The target was a type II toxin-antitoxin system PemK/MazF family toxin from Jiangella.

Target sequence: MNPGELWSLEDGNTRLVLSHPTYNASKANLVVTCPVVREPRSFQPFAVPISNGHVLADRLMTHPRHWLIEQRGELTDAELAAVHEHLSFLLDL

Starting minibinder sequence: SRRERLERKLERLARMYRLYAAAMAEMIAAFERSPSEQLRRDIEGLKEFLQMKRIQIQELIEELAS

Structure prediction before any mutation:
């Protein structure tokens, strides 16, 4: 499980994996993700467009890794870089 | 080098600042067409956030000039 991967939850919702592979593989059973939605409900500067929707970059969540059921794809390098730029700006990195 | 690292950070901050400022202008235009309390709060929060980023950018400019 690697950053940039798109995974589904049991309810069908999609998450973008952001955490480092070592963290994801740890015994903690944790991962850091952002939601992916097709259309944001309102104008949001942190909704980063990707090929099949938008990453809500400000909606970070740390949750159990096992909530992620199935890999559905991954972002391109350019798409992930855009998400990282928004996160860096938001988090002052 | 440290200078090159700071210059790259300044470039990224300035670029993202401009992107978010343009987004705020669109939010303000949308508010003028259809006012809402939620949009008003979002605009005010983004203004405060961008003000802090402006200060950060100025501090980097001064550090690079020193």
């Amino acid at each position: 499980m690697n950053p940039g991967e798109l995974w589904s939850l049991e309810d069908g919702n999609t998450r973008l994996v952001l955490s480092h592979p070592t963290y994801n593989a740890s015994k903690a059973n944790l991962v850091v993700t952002c939601p992916v939605v097709r259309e944001p409900r309102s104008f949001q500067p942190f909704a980063v467009p990707i090929s099949n929707g938008h990453v809500l970059a400000d909606r970070l969540m740390t949750h159990p890794r096992h909530w992620l059921i199935e890999q559905r794809g991954e972002l391109t390098d350019a798409e992930l870089a855009a998400v990282h730029e928004h996160l860096s700006f938001l988090l002052d990195l | 080098s440290r200078r090159e690292r700071l210059e790259r950070k300044l470039e990224r901050l300035a670029r993202m600042y401009r992107l978010y400022a343009a987004a705020m202008a669109e939010m303000i235009a949308a508010f003028e067409r259809s006012p809402s309390e939620q949009l008003r709060r979002d605009i005010e929060g983004l203004k405060e956030f961008l003000q802090m980023k402006r200060i950060q950018i100025q501090e980097l400019i001064e550090e690079l000039a020193s």

All structures and effects on binding described here were computed from predicted complexes, and none was measured.

Trial 1 introduced K53A and Q56R into helix 2 of the binder, and the modeled complex suggested that the pair loosened binding relative to the parent (the best design so far, here the starting one). In the parent, K53 lay against target F89, hydrogen-bonded to its backbone and formed a salt bridge with target D92, while binder Q56 hydrogen-bonded to the same aspartate. The variant could not be placed reliably on the target. Alanine has neither the reach nor the charge of lysine, a plausible cause of the loss, although the two mutations were not separated. Neither was kept.

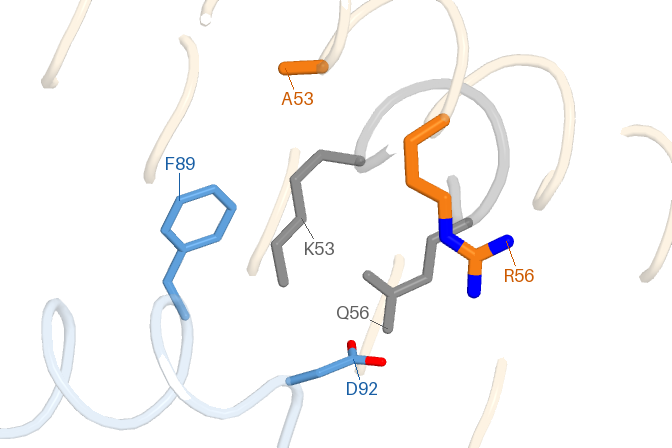
Binder mutations K53A and Q56R beside target F89 and D92, with old side chains in gray, new ones in orange and target residues in blue. In every panel, a dashed line is a polar contact in that particular model; the text counts only contacts that most of the models share.

In trial 2, the A23V and K53N variant was predicted to engage the target far less strongly than the parent did, and it was discarded. Binder A23, in helix 1, had only grazed target P45, whereas binder K53 had engaged both F89 and D92 of the target. The variant's binding geometry was uncertain. Asparagine can donate hydrogen bonds, but it is short and neutral and cannot replace a salt bridge. An additional penalty from valine, which is less favorable than alanine in a helix, could not be excluded.

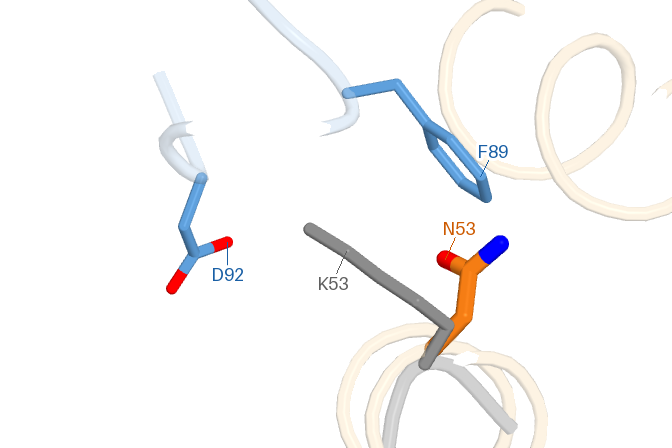
K53N near target F89 and D92, with the variant laid onto the parent's pose.

Trial 3 combined A29E and L46I, which together were predicted to be about binding-neutral. Binder position 29, in helix 1, made no consistent contact with the target as either alanine or glutamate. In helix 2, binder L46 rested on target P45, and isoleucine kept that contact while also reaching target F46. This loop of the target thus appeared to accept either aliphatic side chain, but the added contact brought no evident benefit, and the parent was retained.

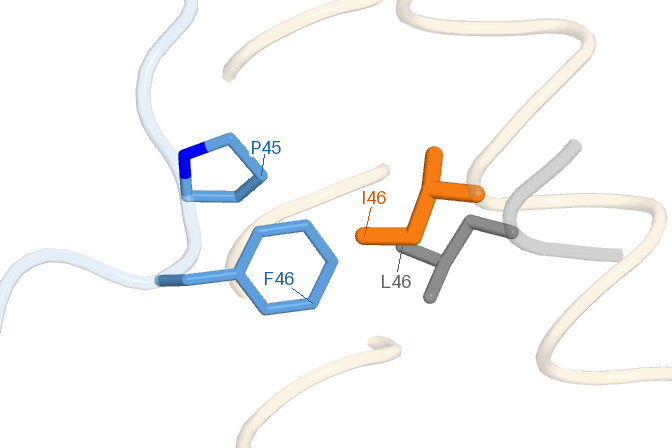
L46I beside target P45 and F46.

Trial 4 placed Y20L and M27W in helix 1, and modeling suggested that they left binding essentially unchanged from the parent. Binder Y20 had contacted target P45, F46, H86 and F89, with a hydrogen bond to H86. Leucine preserved the nonpolar contacts with P45, F46 and F89 but lost H86, and binder F49 also lost its contact with target L90. At binder position 27, tryptophan extended the methionine's contact with target F43 to Q44 and P45. The changes may have offset each other, or each may have mattered little. Neither was carried forward.

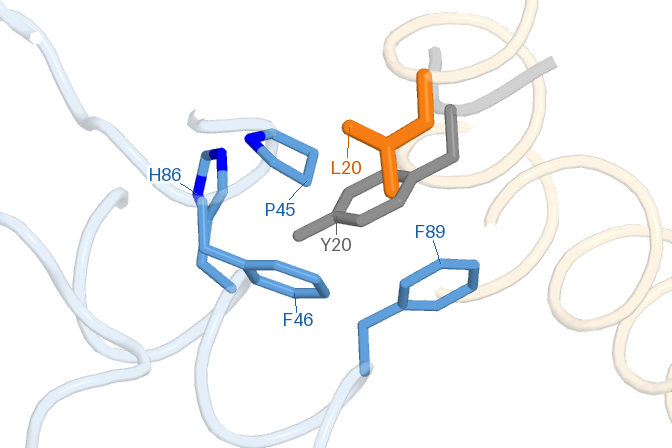
Y20L among target P45, F46, H86 and F89.

In trial 5, the F49S variant engaged the target far less strongly than the parent in the prediction. Binder F49, in helix 2, had nestled against F89 and L90 on a helix of the target, and with serine in its place no dependable arrangement of the complex emerged. Because the mutation was made alone, the loss could be assigned to this position. A small polar side chain probably could not cover the hydrophobic surface that the phenyl ring had buried. F49 was retained.

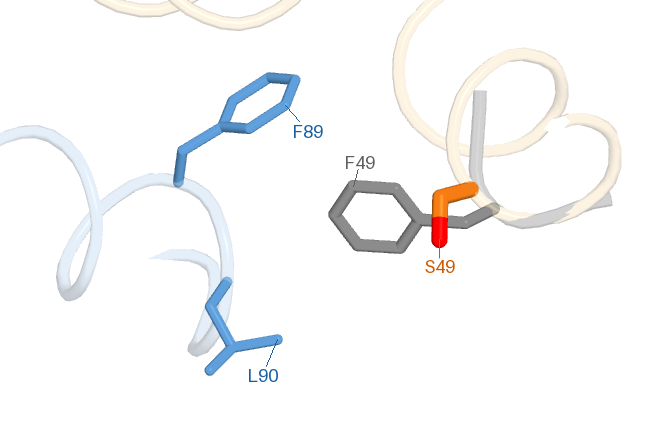
F49S near target F89 and L90, with the variant superimposed on the parent's pose.

Trial 6 paired R15H with K53L, a large predicted loss for binding that left the parent in place. Both original residues had formed salt bridges, binder R15 in helix 1 with target E85 and binder K53 with target D92. The variant's contacts could not be read with confidence. Leucine might preserve some nonpolar contact with target F89, but its side chain offers neither a charge nor a hydrogen bond donor, and histidine is mostly uncharged at neutral pH. Lost polar interactions were therefore a likely cause, though this trial did not show which site mattered more.

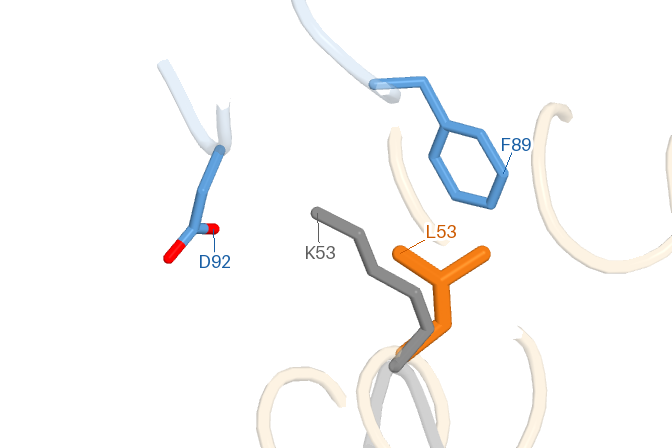
K53L near target F89 and D92, with the variant laid onto the parent's pose.

Trial 7 made the neighboring helix 2 mutations F49Y and L50I, and the model indicated much looser binding than for the parent. Binder F49 had contacted target F89 and L90, and binder L50 had also leaned on F89. The variant had no well-defined position on the target. Although both substitutions were conservative, tyrosine may have brought a hydroxyl into a nonpolar site, and the beta-branched isoleucine may have fitted poorly against the target's ring. Their effects could not be distinguished, and both were dropped.

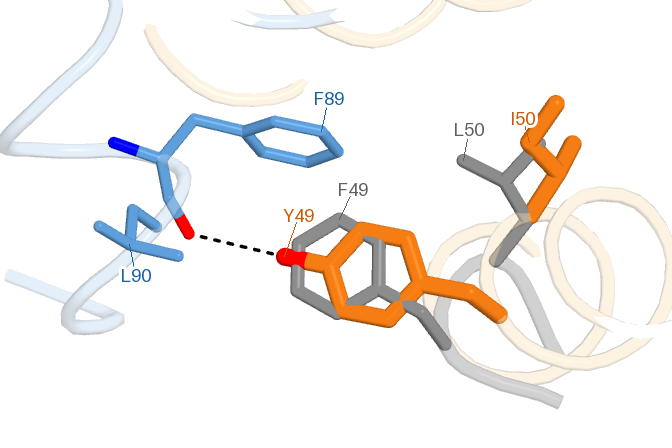
F49Y and L50I beside target F89 and L90.

In trial 8, the L50V and K53H variant was computed to bind far less strongly than the parent and was set aside. Both mutations shortened binder side chains that had met target F89, and the prediction did not settle on a reliable complex. Valine may have fallen short of the ring, while histidine was unlikely to reproduce the lysine's salt bridge to target D92. Every variant lacking K53 had so far fared worse, which pointed to a need for lysine, although each had carried a second mutation.

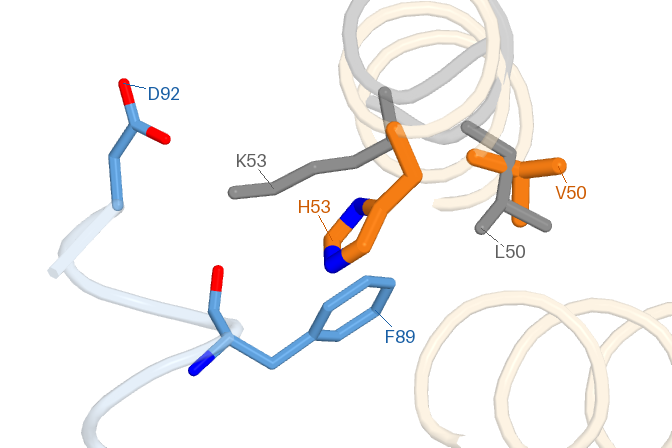
K53H and L50V near target F89 and D92, with the variant superimposed on the parent's pose.

Trial 9 tested Y20L alone, and it was approximately binding-neutral in the model. As in trial 4, the leucine contacted target P45, F46 and F89 but gave up the packing and hydrogen bond with target H86, and binder F49 again lost target L90. The tyrosine's hydrogen bond therefore seemed dispensable as long as a hydrophobic side chain occupied the site, and M27W had evidently not been needed as compensation. The parent kept Y20.

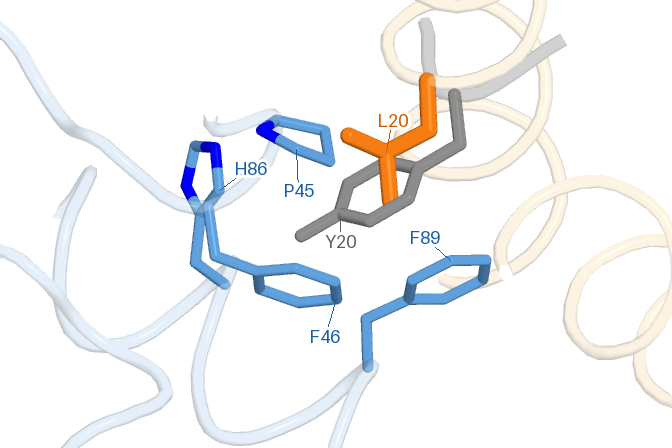
Y20L with target P45, F46, H86 and F89.

Trial 10 introduced R15Y, and the modeled complex suggested no appreciable change in binding from the parent. The salt bridge between binder R15 and target E85 disappeared, and the tyrosine found no lasting contact in its place. That bridge apparently contributed little, as is common for ion pairs that compete with water. By inference, K53L was the likelier source of the loss in trial 6, although histidine at position 15 was not tested alone. R15Y was not adopted.

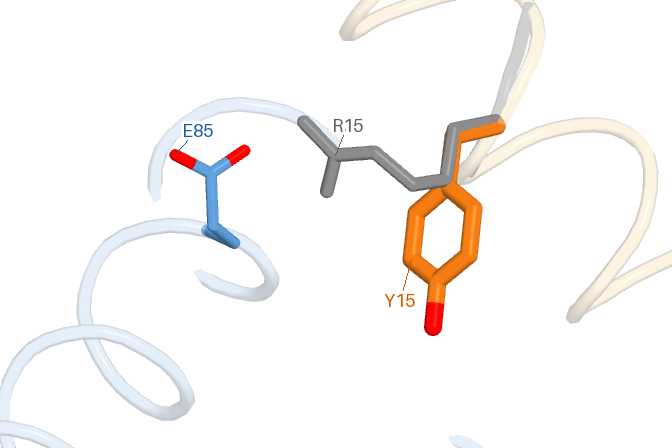
R15Y beside target E85.

In trial 11, the A23R and Q38E variant was predicted to engage the target more strongly than the parent did. Where binder A23 had scarcely reached target P45, arginine lay along the proline and hydrogen-bonded to the backbone of target P45 and A47. Its long side chain ends in hydrogen bond donors, which suit exposed backbone carbonyls and need no acidic partner. Binder position 38, in helix 2, had no persistent target contact before or after. The contacts made A23R the more plausible contributor, but it was not isolated. Both mutations passed into the new parent.

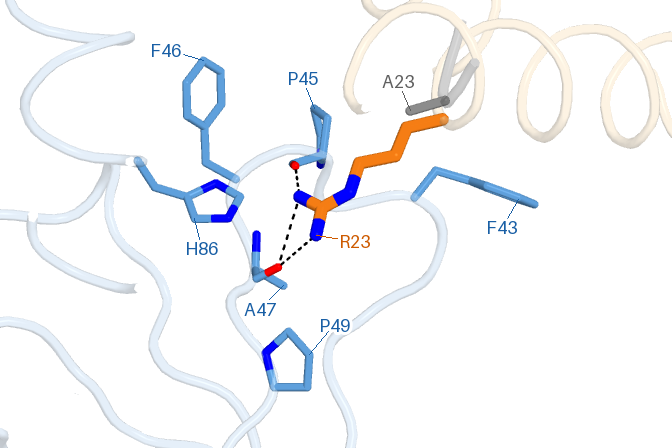
A23R with target F43, P45, F46, A47, P49 and H86.

Trial 12 added R12S and Q56R, a predicted gain for binding over that parent. In helix 1, binder R12 had made no stable target contact, whereas serine hydrogen-bonded to target E85. Binder position 56 exchanged its hydrogen bond to target D92 for a marginal contact, and binder K9 gained a hydrogen bond to the backbone of target L93. The smaller residue at position 12 may have let helix 1 settle more favorably, but neither mutation could be credited alone. Both were carried forward, and the tolerance of Q56R here suggested that K53A had driven the loss in trial 1.

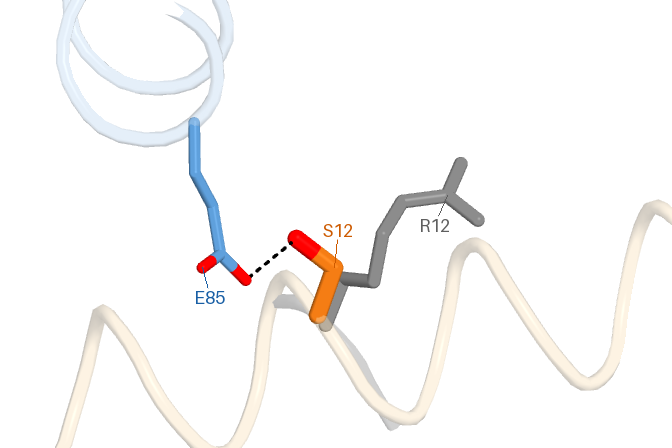
R12S beside target E85.

Trial 13 made the single helix 2 mutation D42A, and the modeled complex suggested that it tightened binding relative to the parent. Binder D42 had only brushed target F43, whereas alanine sat against the ring. Replacing a carboxylate with a small, helix-favoring nonpolar group probably made this aromatic surface easier to bury. Other contacts shifted as well: binder L19 gained contact with target H86, binder E38 with target F43 and binder L39 with target S42. Meanwhile, binder R23 lost its packing against target P45, and binder M27 and A30 lost target F43. This variant became the parent.

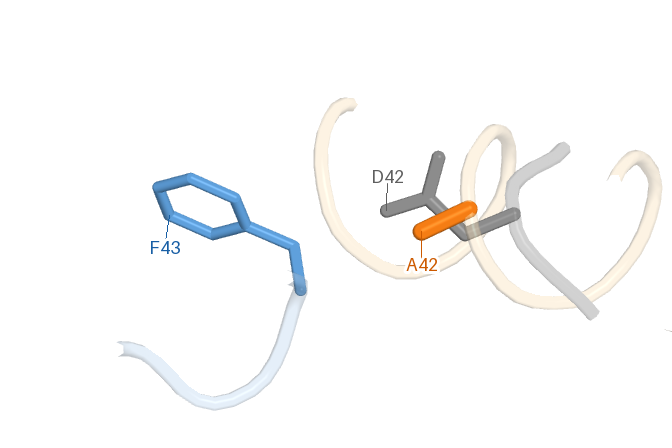
D42A beside target F43.

In trial 14, the S34N variant was expected from its model to bind about as strongly as the parent. Binder position 34 lay in the loop between the two helices, and neither serine nor asparagine made sustained contact with the target. The result was consistent with an exchange of small polar residues outside the interface, and the mutation was not kept.

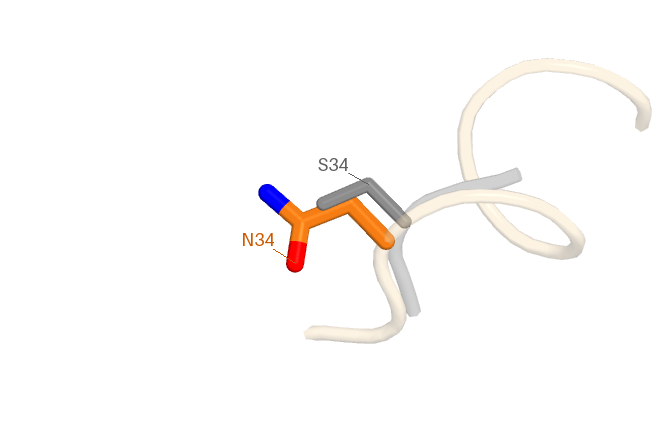
S34N in the binder, with no target residue close enough to be drawn.

Trial 15 combined L13K and F49I, which amounted to a large loss for predicted binding. Binder L13, in helix 1, had rested against target F89, and lysine instead formed a salt bridge with target D92. Binder F49 had contacted target F46, F89 and L90 in this parent, but isoleucine only skimmed F46. Binder L50 also lost target F89, while binder L46 gained target F46. The hydrophobic cluster around F89 thus appeared to have opened, and the new contacts did not compensate. The mutations were not separated, but the result matched the earlier losses on replacing F49. Both were rejected.

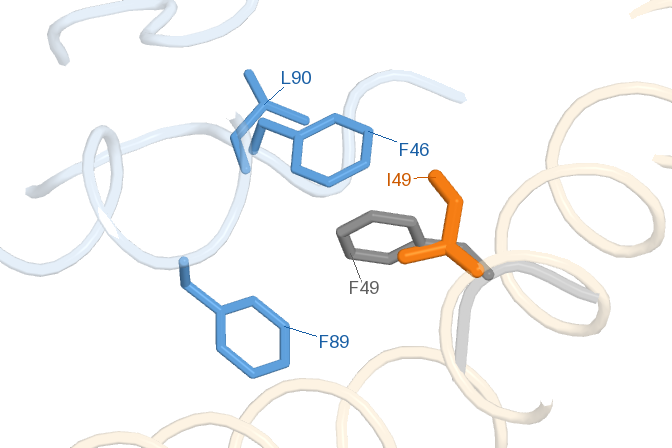
F49I with target F46, F89 and L90.

Trial 16 introduced A30D and S36T, and modeling suggested that binding stayed about the same as for the parent. In helix 1, binder A30 no longer had a regular target contact, and aspartate made only a glancing one with target S42. Binder position 36, in the loop, engaged the target consistently as neither serine nor threonine. Both sites seemed peripheral, and the parent was retained.

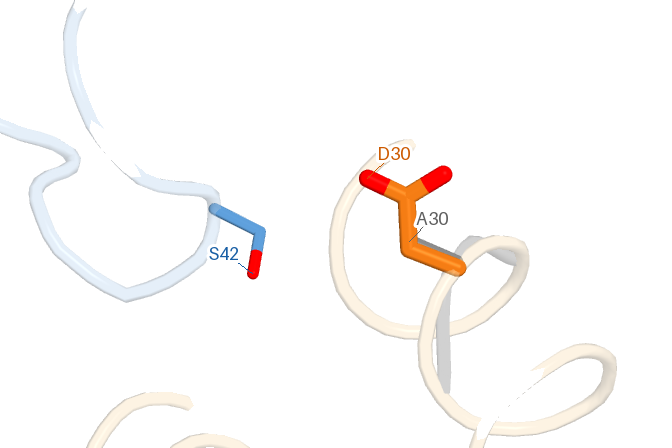
A30D beside target S42.

The best design overall was the variant from trial 13, which carried R12S, A23R, Q38E, D42A and Q56R. It was predicted to bind far better than the starting design, and its interface was modeled with confidence.

Final minibinder sequence: SRRERLERKLESLARMYRLYAARMAEMIAAFERSPSEELRRAIEGLKEFLQMKRIRIQELIEELAS

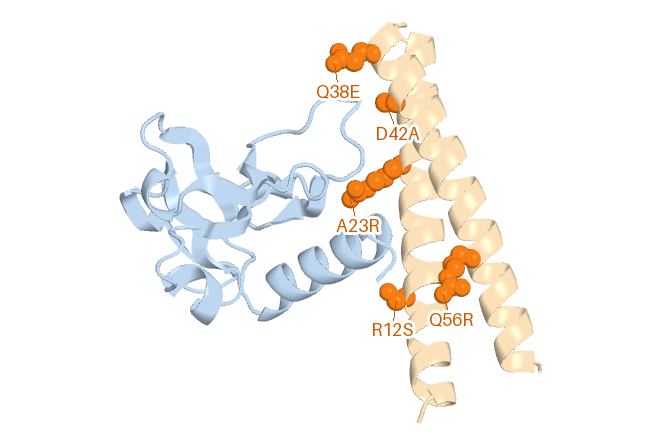
The whole final complex, with the target in pale blue, the binder in pale orange and the side chains that differ from the start as orange spheres.

Taken together, the predictions favored a binder that surrounded target F89 with hydrophobic side chains, here L13, M16, Y20, F49 and L50. Phenylalanine was preferred at binder position 49, where serine alone caused a large predicted loss and variants containing tyrosine or isoleucine also fared much worse. Position 20 accepted either tyrosine or leucine. The predictions also favored lysine at binder position 53, linking target F89 and D92, and leucine at positions 13 and 50, although the evidence for these came only from paired mutations.

Along the target's S42 to A47 segment, the favored designs had a small nonpolar residue at binder position 42 against target F43, an aliphatic residue at position 46 against target P45, and an arginine at position 23 reaching the target backbone. Serine at binder position 12, facing target E85, accompanied a further predicted gain, whereas the salt bridge from binder R15 and the changes tried in the binder's loop mattered little. The predictions argued against placing aspartate at binder position 42, replacing K53, or making the hydrophobic side chains at positions 13, 49 and 50 smaller, more polar or beta-branched, even in exchange for a new salt bridge.